# Designing a minibinder for ribosomal protein bS6

The target is small ribosomal subunit protein bS6.

Target sequence: MAKYEILYIIRPNIEEEAKNALVARFDSILTDNGATVVESKDWEKRRLAYEIQDFREGLYHVVNVEANDATALNEFDRLSKINGDILRHMIVKLDA

Starting binder sequence: PIPIISIDEDGFDPVIEITSERIYKRIMKLLRKSDNPELKDIAELIERFYKKYGPNIIIRFRLN

The predicted pose of the binder on its target:
């Protein structure tokens, strides 16, 4: 069982209900592919970065995940890359 | 000492393995030297993870 933390950044202009649906969808992607979502929460309110040009703002969301293999993480990675509302994601494998 | 950046087995995204503070500092220096704002943003995120979890982490991220 490996532990991961996923951070992803959502477009700041997204409507709150659409953001909530996106978060729920990506949590389900993880659980549907064999992972356990230990915690899924907003990291920052609505703005974070001031000094990064096209990415000065975003809605940061953090998910703590446990999985026996990389299947769920790879599916998360794939789907987040094609989602126009996700600006960036980062997957950190802990205790590696 | 050589920083470790590799392409993971399921894709072509960069993978950074941080096994010590020395490696962390070297990776951060390399990322912060770049004029690419994407890499500067990534450097801030890596700093957050290192401060929270310390060494012995593997970070996979997407470049646009």
């Amino acid at each position: 069982m490996a532990k991961y933390e996923i951070l992803y950044i959502i477009r700041p202009n997204i409507e709150e209900e659409a953001k909530n649906a996106l978060v729920a969808r990506f949590d389900s992607i993880l659980t549907d592919n064999g992972a356990t979502v230990v915690e899924s929460k907003d990291w920052e309110k609505r703005r974070l970065a001031y000094e990064i040009q096209d990415f000065r703002e975003g809605l940061y969301h953090v998910v703590n995940v446990e999985a026996n293999d990389a299947t769920a993480l790879n599916e998360f990675d794939r789907l987040s890359k094609i989602n126009g509302d996700i600006l960036r994601h980062m997957i950190v494998k802990l205790d590696a | 000492p050589i920083p470790i950046i590799s392409i993971d087995e399921d894709g072509f995204d960069p993978v950074i393995e941080i096994t010590s503070e020395r490696i962390y500092k070297r990776i951060m220096k390399l990322l912060r030297k770049s004029d690419n704002p994407e890499l500067k943003d990534i450097a801030e995120l890596i700093e957050r993870f290192y401060k929270k979890y310390g060494p012995n982490i593997i970070i996979r991220f997407r470049l646009n």

Every structure and every verdict on binding here comes from a computed prediction, not a measurement.

1. What does R62H, in a loop near the binder's C-terminus, do to the starting design? It is strongly favored by the calculation and becomes the incumbent, the design on which further changes are made. R62 lies against the target's K81 and H89 and makes a backbone hydrogen bond to its R88. H62 keeps only the K81 contact, while the binder's D8 gains a salt bridge to that lysine. Removing a positive charge beside K81 may relieve repulsion, though the contacts alone do not explain so large a gain.

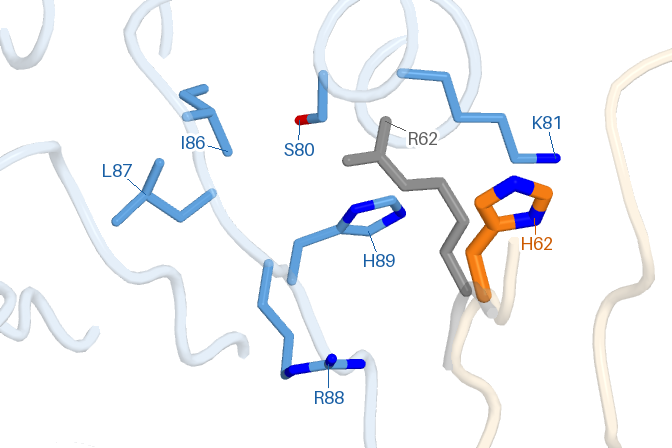
R62H near target K81, R88 and H89, with the old side chain gray, the new one orange and target residues blue. Throughout, dashed lines are the polar contacts of just the one model drawn; the text counts only contacts that most of the models share.

2. How does the binder fare with L45Y + I57L + I58V + I59E, spanning its second helix and second strand? It is predicted to bind far worse, and the incumbent stays. The original residues make largely nonpolar contacts with target L7, M90, V92, K93, L94 and A96, whereas the variant cannot be placed reliably. A carboxylate at position 59, facing M90 and V92, is a plausible culprit, but this round cannot separate the changes.

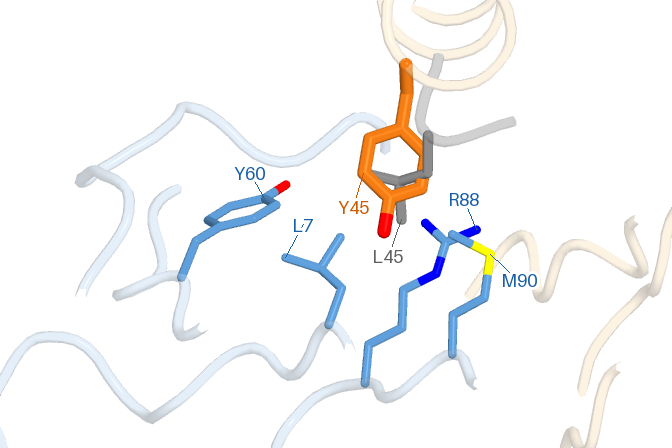
The L45Y change, with target L7, Y60, R88 and M90.

3. Is the loop change D13Y expected to help or hurt? It is expected to hurt, and is dropped. D13 forms a salt bridge with target K81, despite sitting near the target's negatively charged D77. Y13 finds no lasting contact, and binder E38 stops resting against target R88. The attraction to K81 seems to be worth more than any relief from repulsion by D77.

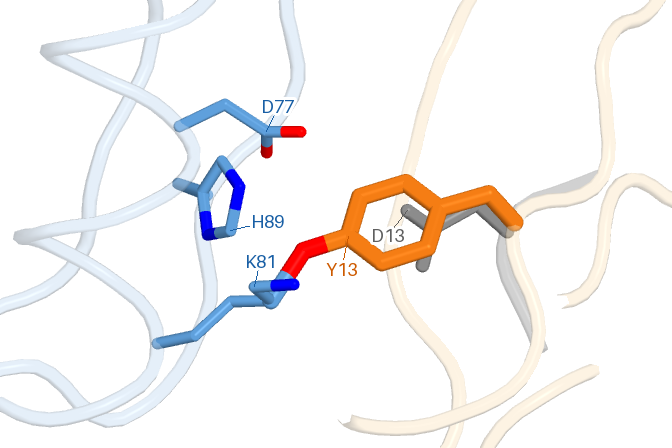
D13Y beside target D77, K81 and H89.

4. What follows from N56G, in the second strand? The prediction is essentially unchanged, so N56 stays. Both residues hydrogen-bond to target D95 and A96, backbone to backbone. Such bonds need no side chain, which probably explains why glycine serves about as well as asparagine.

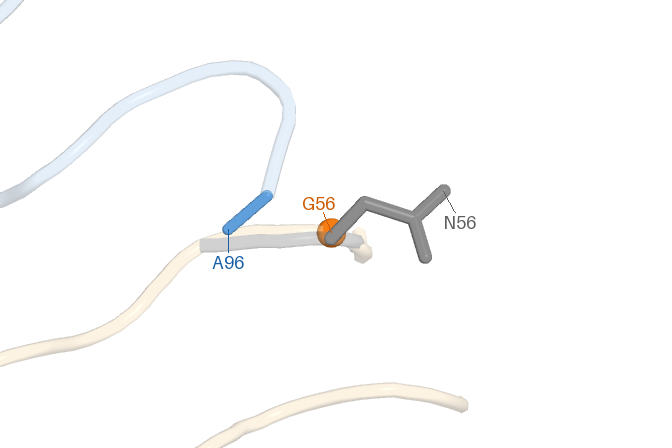
N56G with target A96.

5. Where does D41F + I57D + I59Y + R60Y land against the incumbent? It comes out far behind in the prediction and is discarded. In the incumbent, helix residue D41 only grazes target R88, but I57 and I59 cover target M90, V92 and L94, and R60 meets target N74, D77 and I91. The variant has no trustworthy bound arrangement. A charge at 57 and a bulky ring at 59 could each spoil the nonpolar fit, although neither is tested alone.

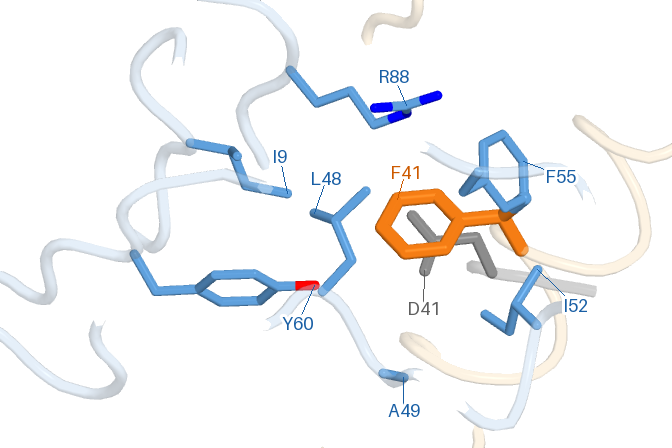
D41F among target I9, I52, F55, Y60 and R88.

6. What is the effect of Y53F, in the second helix? The calculation disfavors it, and tyrosine is retained. Y53 leans on target E5 and L94 and hydrogen-bonds to E5. F53 touches the same residues but lacks the hydroxyl and loses the bond. This suggests that position 53 benefits from offering a hydrogen-bond donor to the glutamate.

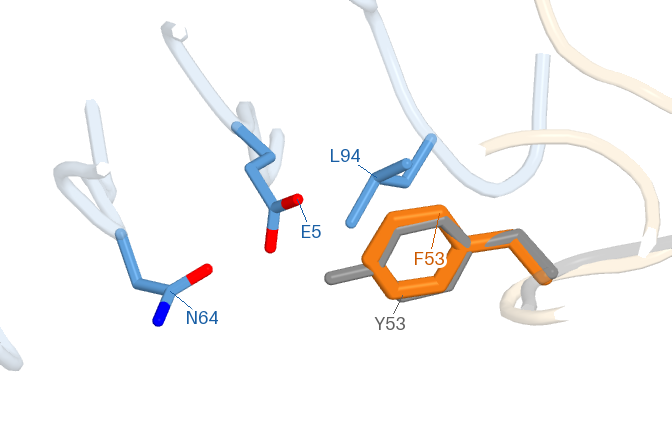
Y53F next to target E5, N64 and L94.

7. How does D13E + P37V + F61L + H62S compare? It is predicted to bind worse and is not kept. E13 preserves the salt bridge to target K81, and helix position 37 remains out of contact. In the terminal loop, L61 touches target R88 as well as M90, while S62 trades K81 for contact and a backbone bond with target H89. Binder E38 gains a salt bridge to target R56, but binder D8 and R48 lose theirs, and I42 leaves target M90. With so much rearranged, no single change can be blamed.

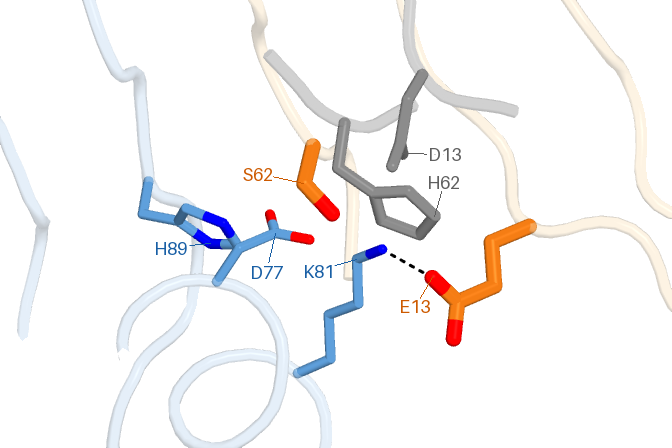
H62S and D13E, with target D77, K81 and H89.

8. What does the calculation make of I42M, in the second helix? It strongly disfavors the change, so I42 remains. Both side chains sit against target R88 and M90, and binder H62 even gains a backbone bond to target H89, though binder D8 now lies near the like charge of target D77. These contacts do not account for the size of the loss. Perhaps branched isoleucine holds a shape that flexible methionine cannot.

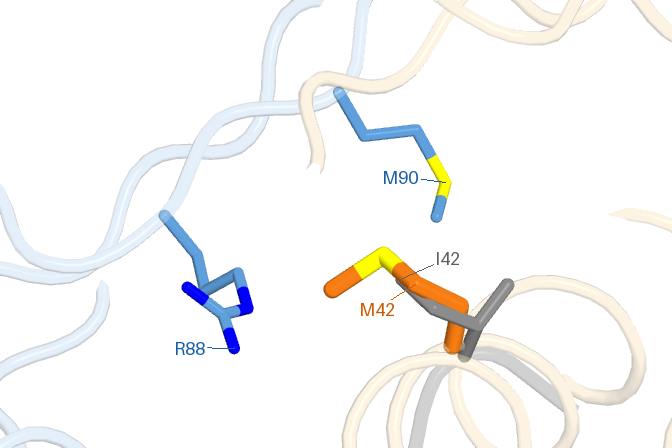
I42M against target R88 and M90.

9. Does K52Y, farther along that helix, come out ahead or behind? It falls far behind in the prediction and is set aside. K52 makes a salt bridge with target E5, which neutral tyrosine cannot reproduce, and the variant yields no dependable model of the complex. The charge pair probably helps anchor this part of the helix, although the ring's bulk could also matter.

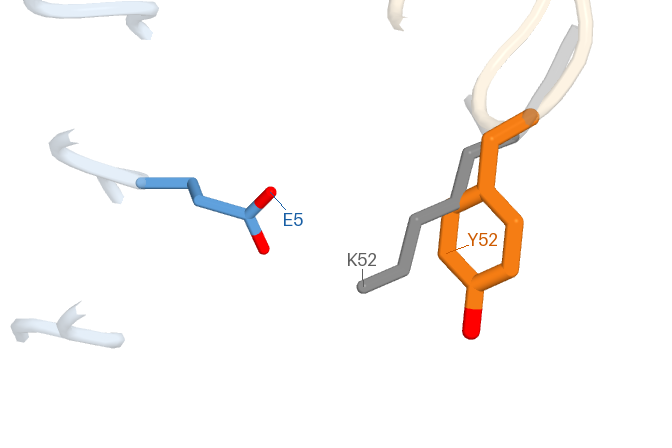
K52Y with target E5.

10. What happens with I57L alone? Predicted binding is about the same, and the incumbent stands. Leucine covers target V92 and L94 as isoleucine does, and neighboring binder N56 adds a contact with target D95. This strand position appears to accept either aliphatic shape, so I57L by itself is unlikely to explain round 2.

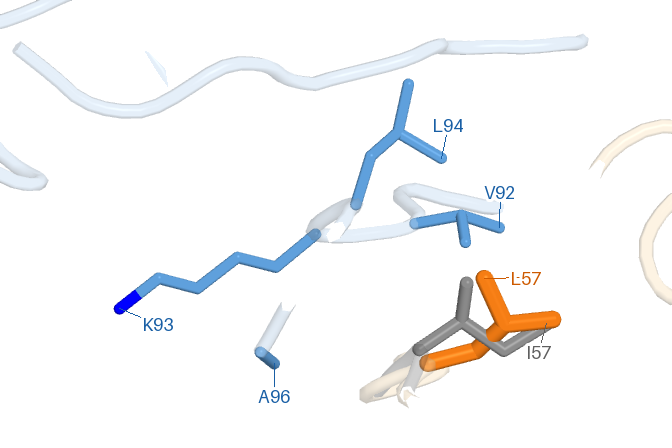
I57L alongside target V92, K93, L94 and A96.

11. How does the helix change R48L turn out? It comes out roughly level in the prediction and is not adopted. R48 forms a salt bridge with target E5 and touches target L7 and W43, whereas L48 keeps only W43. The bridge from binder D8 to target K81 also disappears. Neither charge pair seems essential, a reminder that salt bridges in a model differ in worth.

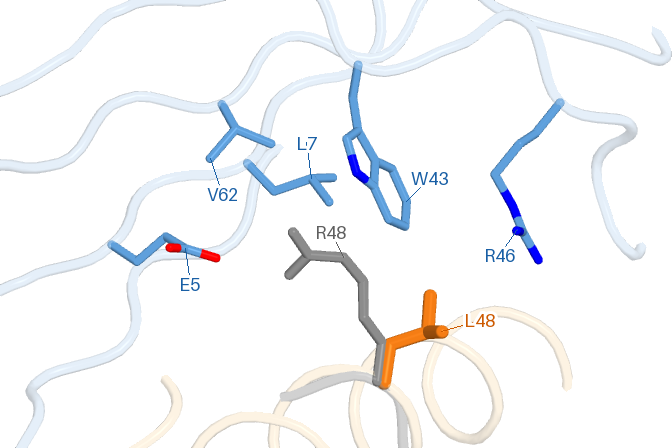
R48L near target E5, L7 and W43.

12. What about F49W, at the next helix position? The variant is predicted to bind much worse, leaving the incumbent in place. F49 nestles among target E5, L7, M90 and V92. W49 keeps the nonpolar partners and hydrogen-bonds to E5, and binder N64 gains a bond to the backbone of target L87. However, binder I42 loses target R88 and M90, and D8 loses its salt bridge. The larger ring may lever the helix out of its seat.

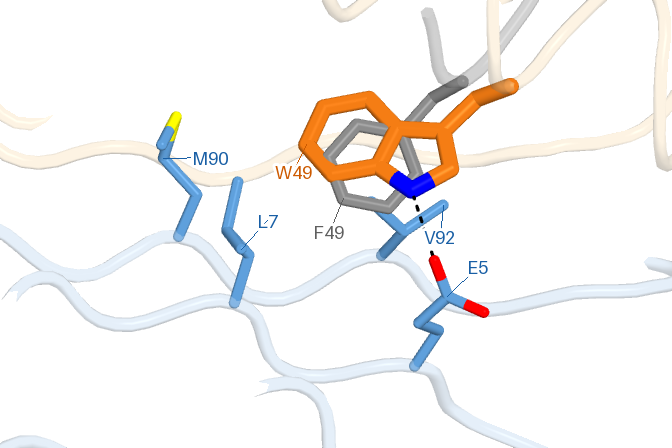
F49W among target E5, L7, M90 and V92.

13. Which way does E44D + N56L + I57H + L63E move the prediction? The set is expected to hurt greatly and is rejected. Helix residue E44 and loop residue L63 have no persistent target partners in the incumbent, while N56 pairs with the backbone of target D95 and A96, and I57 covers target V92 and L94. The variant's placement is too uncertain to read. Polar histidine on that nonpolar patch is one possible cause among the changes.

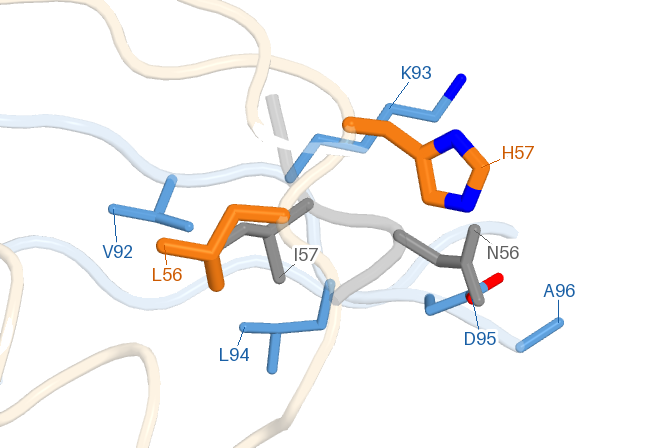
I57H and N56L beside target residues V92 through A96.

14. What comes of I59A, in the second strand? It is heavily disfavored by the calculation, so I59 is kept. Isoleucine reaches target M90 and V92, and with only a methyl group there the binder no longer settles into a credible position. Because this change stands alone, it is good evidence that nonpolar bulk at 59 supports the interface, the binder's own fold, or both.

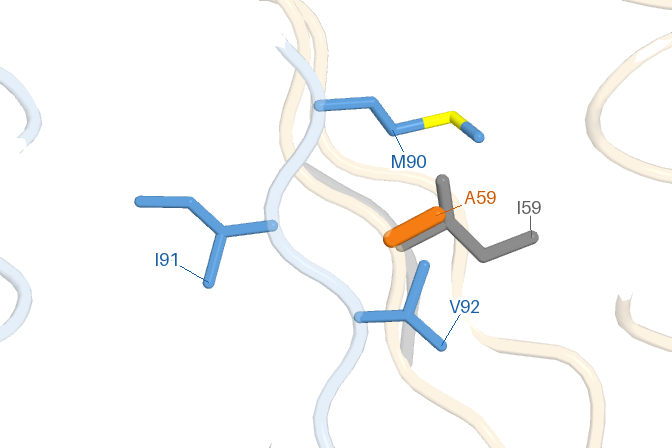
I59A with target M90, I91 and V92.

15. How does R60K, next along the strand, perform? It roughly ties with the incumbent in the prediction and is not taken up in this round. R60 hydrogen-bonds to target N74 and touches D77. K60 gives up N74 and forms a salt bridge with D77, but also approaches the target's positive K81. The backbone bond to target I91 persists. Elsewhere, binder D41 gains a bond to the backbone of target A49, and D8 loses its bridge. Gains and losses plausibly cancel.

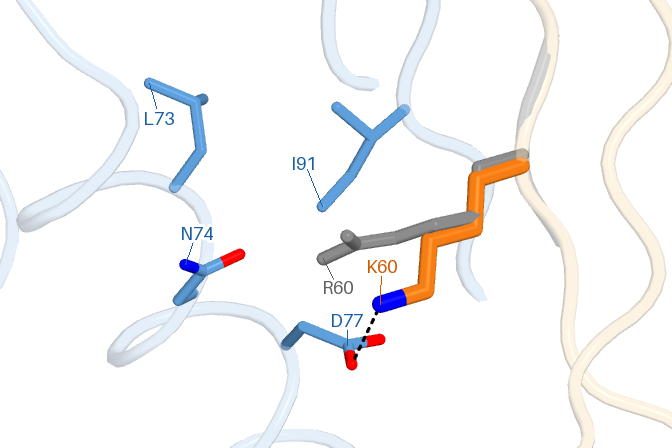
R60K near target L73, N74, D77 and I91.

16. What is the verdict on P37F + L45G + I57P + I58M? Predicted binding is far worse, and the incumbent holds. P37 has no regular target contact, but L45 touches target L7 and M90, and I57 and I58 lie along target V92, K93, L94 and A96. No reliable complex emerges for the variant. Glycine tends to destabilize helices and proline disrupts strands, so damage to either element is plausible, though unproven.

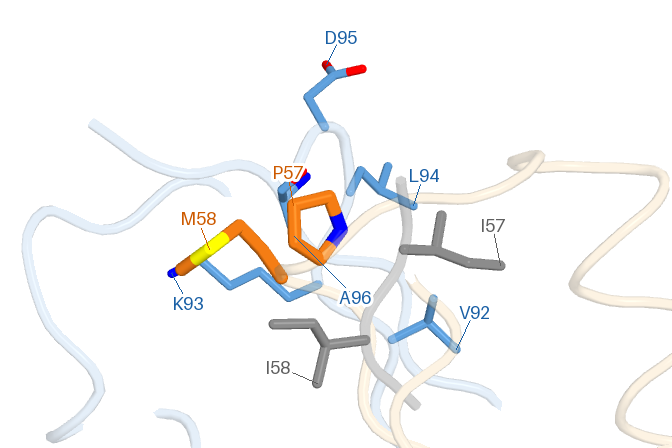
I58M and I57P, with the variant laid onto the earlier design's pose, beside target V92 through A96.

17. Where does R48A + F49I + I58V + R60K leave the design? It comes out ahead in the prediction and becomes the incumbent. On the helix, A48 keeps target W43 but gives up E5 and L7, and I49 keeps target E5 and V92 but gives up L7 and M90. On the strand, V58 retains the backbone bond to target K93 and contact with A96. K60 holds its backbone bond to target I91 and exchanges the N74 bond for a salt bridge with D77. Binder D8 loses its bridge. Smaller side chains may let the binder seat more comfortably, but the contacts do not establish this, and R60K alone makes little difference.

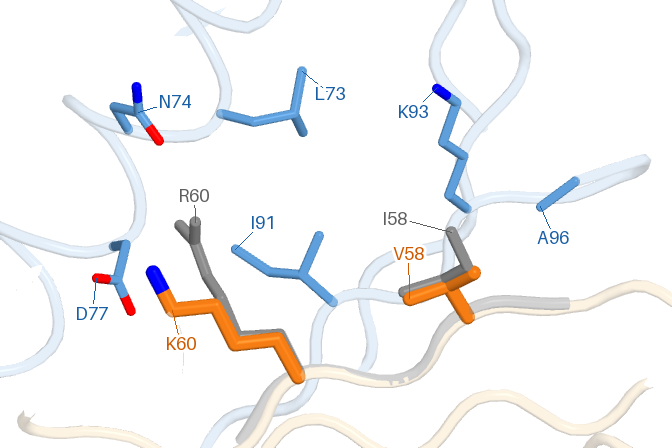
R60K and I58V, with target N74, D77, I91, K93 and A96.

18. What does Y53H do on this new background? It is predicted to bind better and is carried forward. In the incumbent, Y53 hydrogen-bonds to target E5 and N64 and rests against E5 and L94. H53 loses the N64 bond but keeps the rest. Together with round 6, this points to the value of a ring that can donate a hydrogen bond to E5. Why histidine surpasses tyrosine is not evident from the contacts.

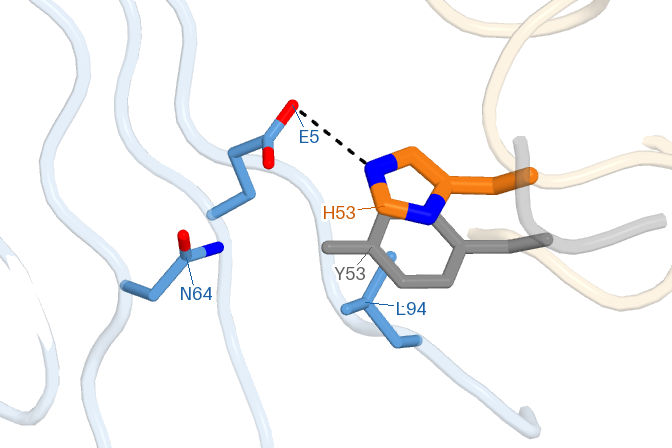
Y53H next to target E5, N64 and L94.

19. How does the design respond to K40R, in the second helix? The calculation shows no real preference, so K40 stays. Neither side chain holds a contact with the target, which probably explains the indifference. Binder E38 no longer lies against target R88, at no apparent cost.

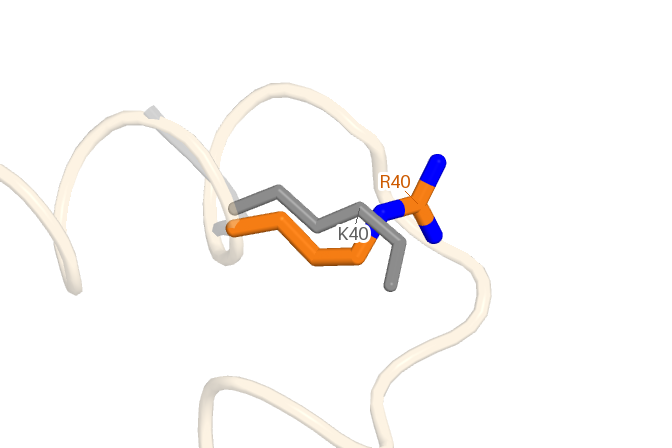
K40R, with no target residue close enough to be drawn.

The best design overall is the incumbent from round 18, which carries R48A + F49I + Y53H + I58V + R60K + R62H. It is predicted to bind far better than the start, and its interface is modelled with confidence.

Final binder sequence: PIPIISIDEDGFDPVIEITSERIYKRIMKLLRKSDNPELKDIAELIEAIYKKHGPNIVIKFHLN

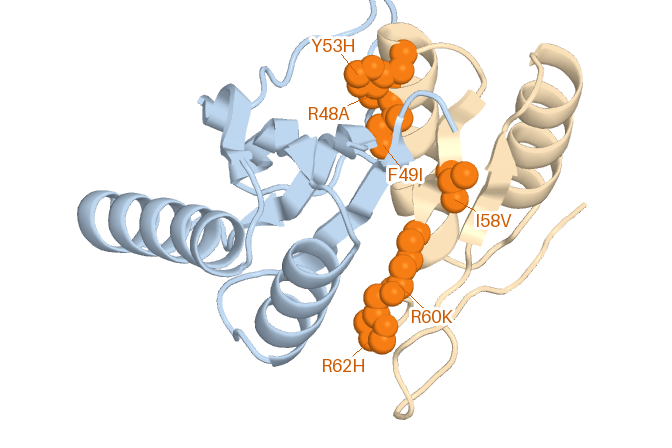
The whole final complex, with the target pale blue, the binder pale orange and side chains that differ from the start as orange spheres.

The predictions favor a binder that pairs a strand with the target's backbone from I91 to A96 and covers the nonpolar surface around target L7, M90, V92 and L94. Binder positions 56, 58 and 60 supply the backbone bonds and tolerate some side-chain variation. The nonpolar cover is best served by isoleucine at 42 and 59 and isoleucine or leucine at 57. L45 also lies on this surface, though it is never changed alone, and position 49 accommodates phenylalanine or, with its companion changes, isoleucine.

Around that core, the predictions favor lysine at 52 and a hydrogen-bonding ring at 53, preferably histidine, both facing target E5. Near target K81 they prefer aspartate at 13 and histidine over arginine at 62, while either lysine or arginine at 60 suits target D77. They argue against methionine at 42, tryptophan at 49, alanine at 59, and removing the polar groups at 13, 52 or 53. Charged or polar residues at 57 and 59, and residues that disrupt the helix or strand, also look best avoided, though that evidence comes only from combined changes.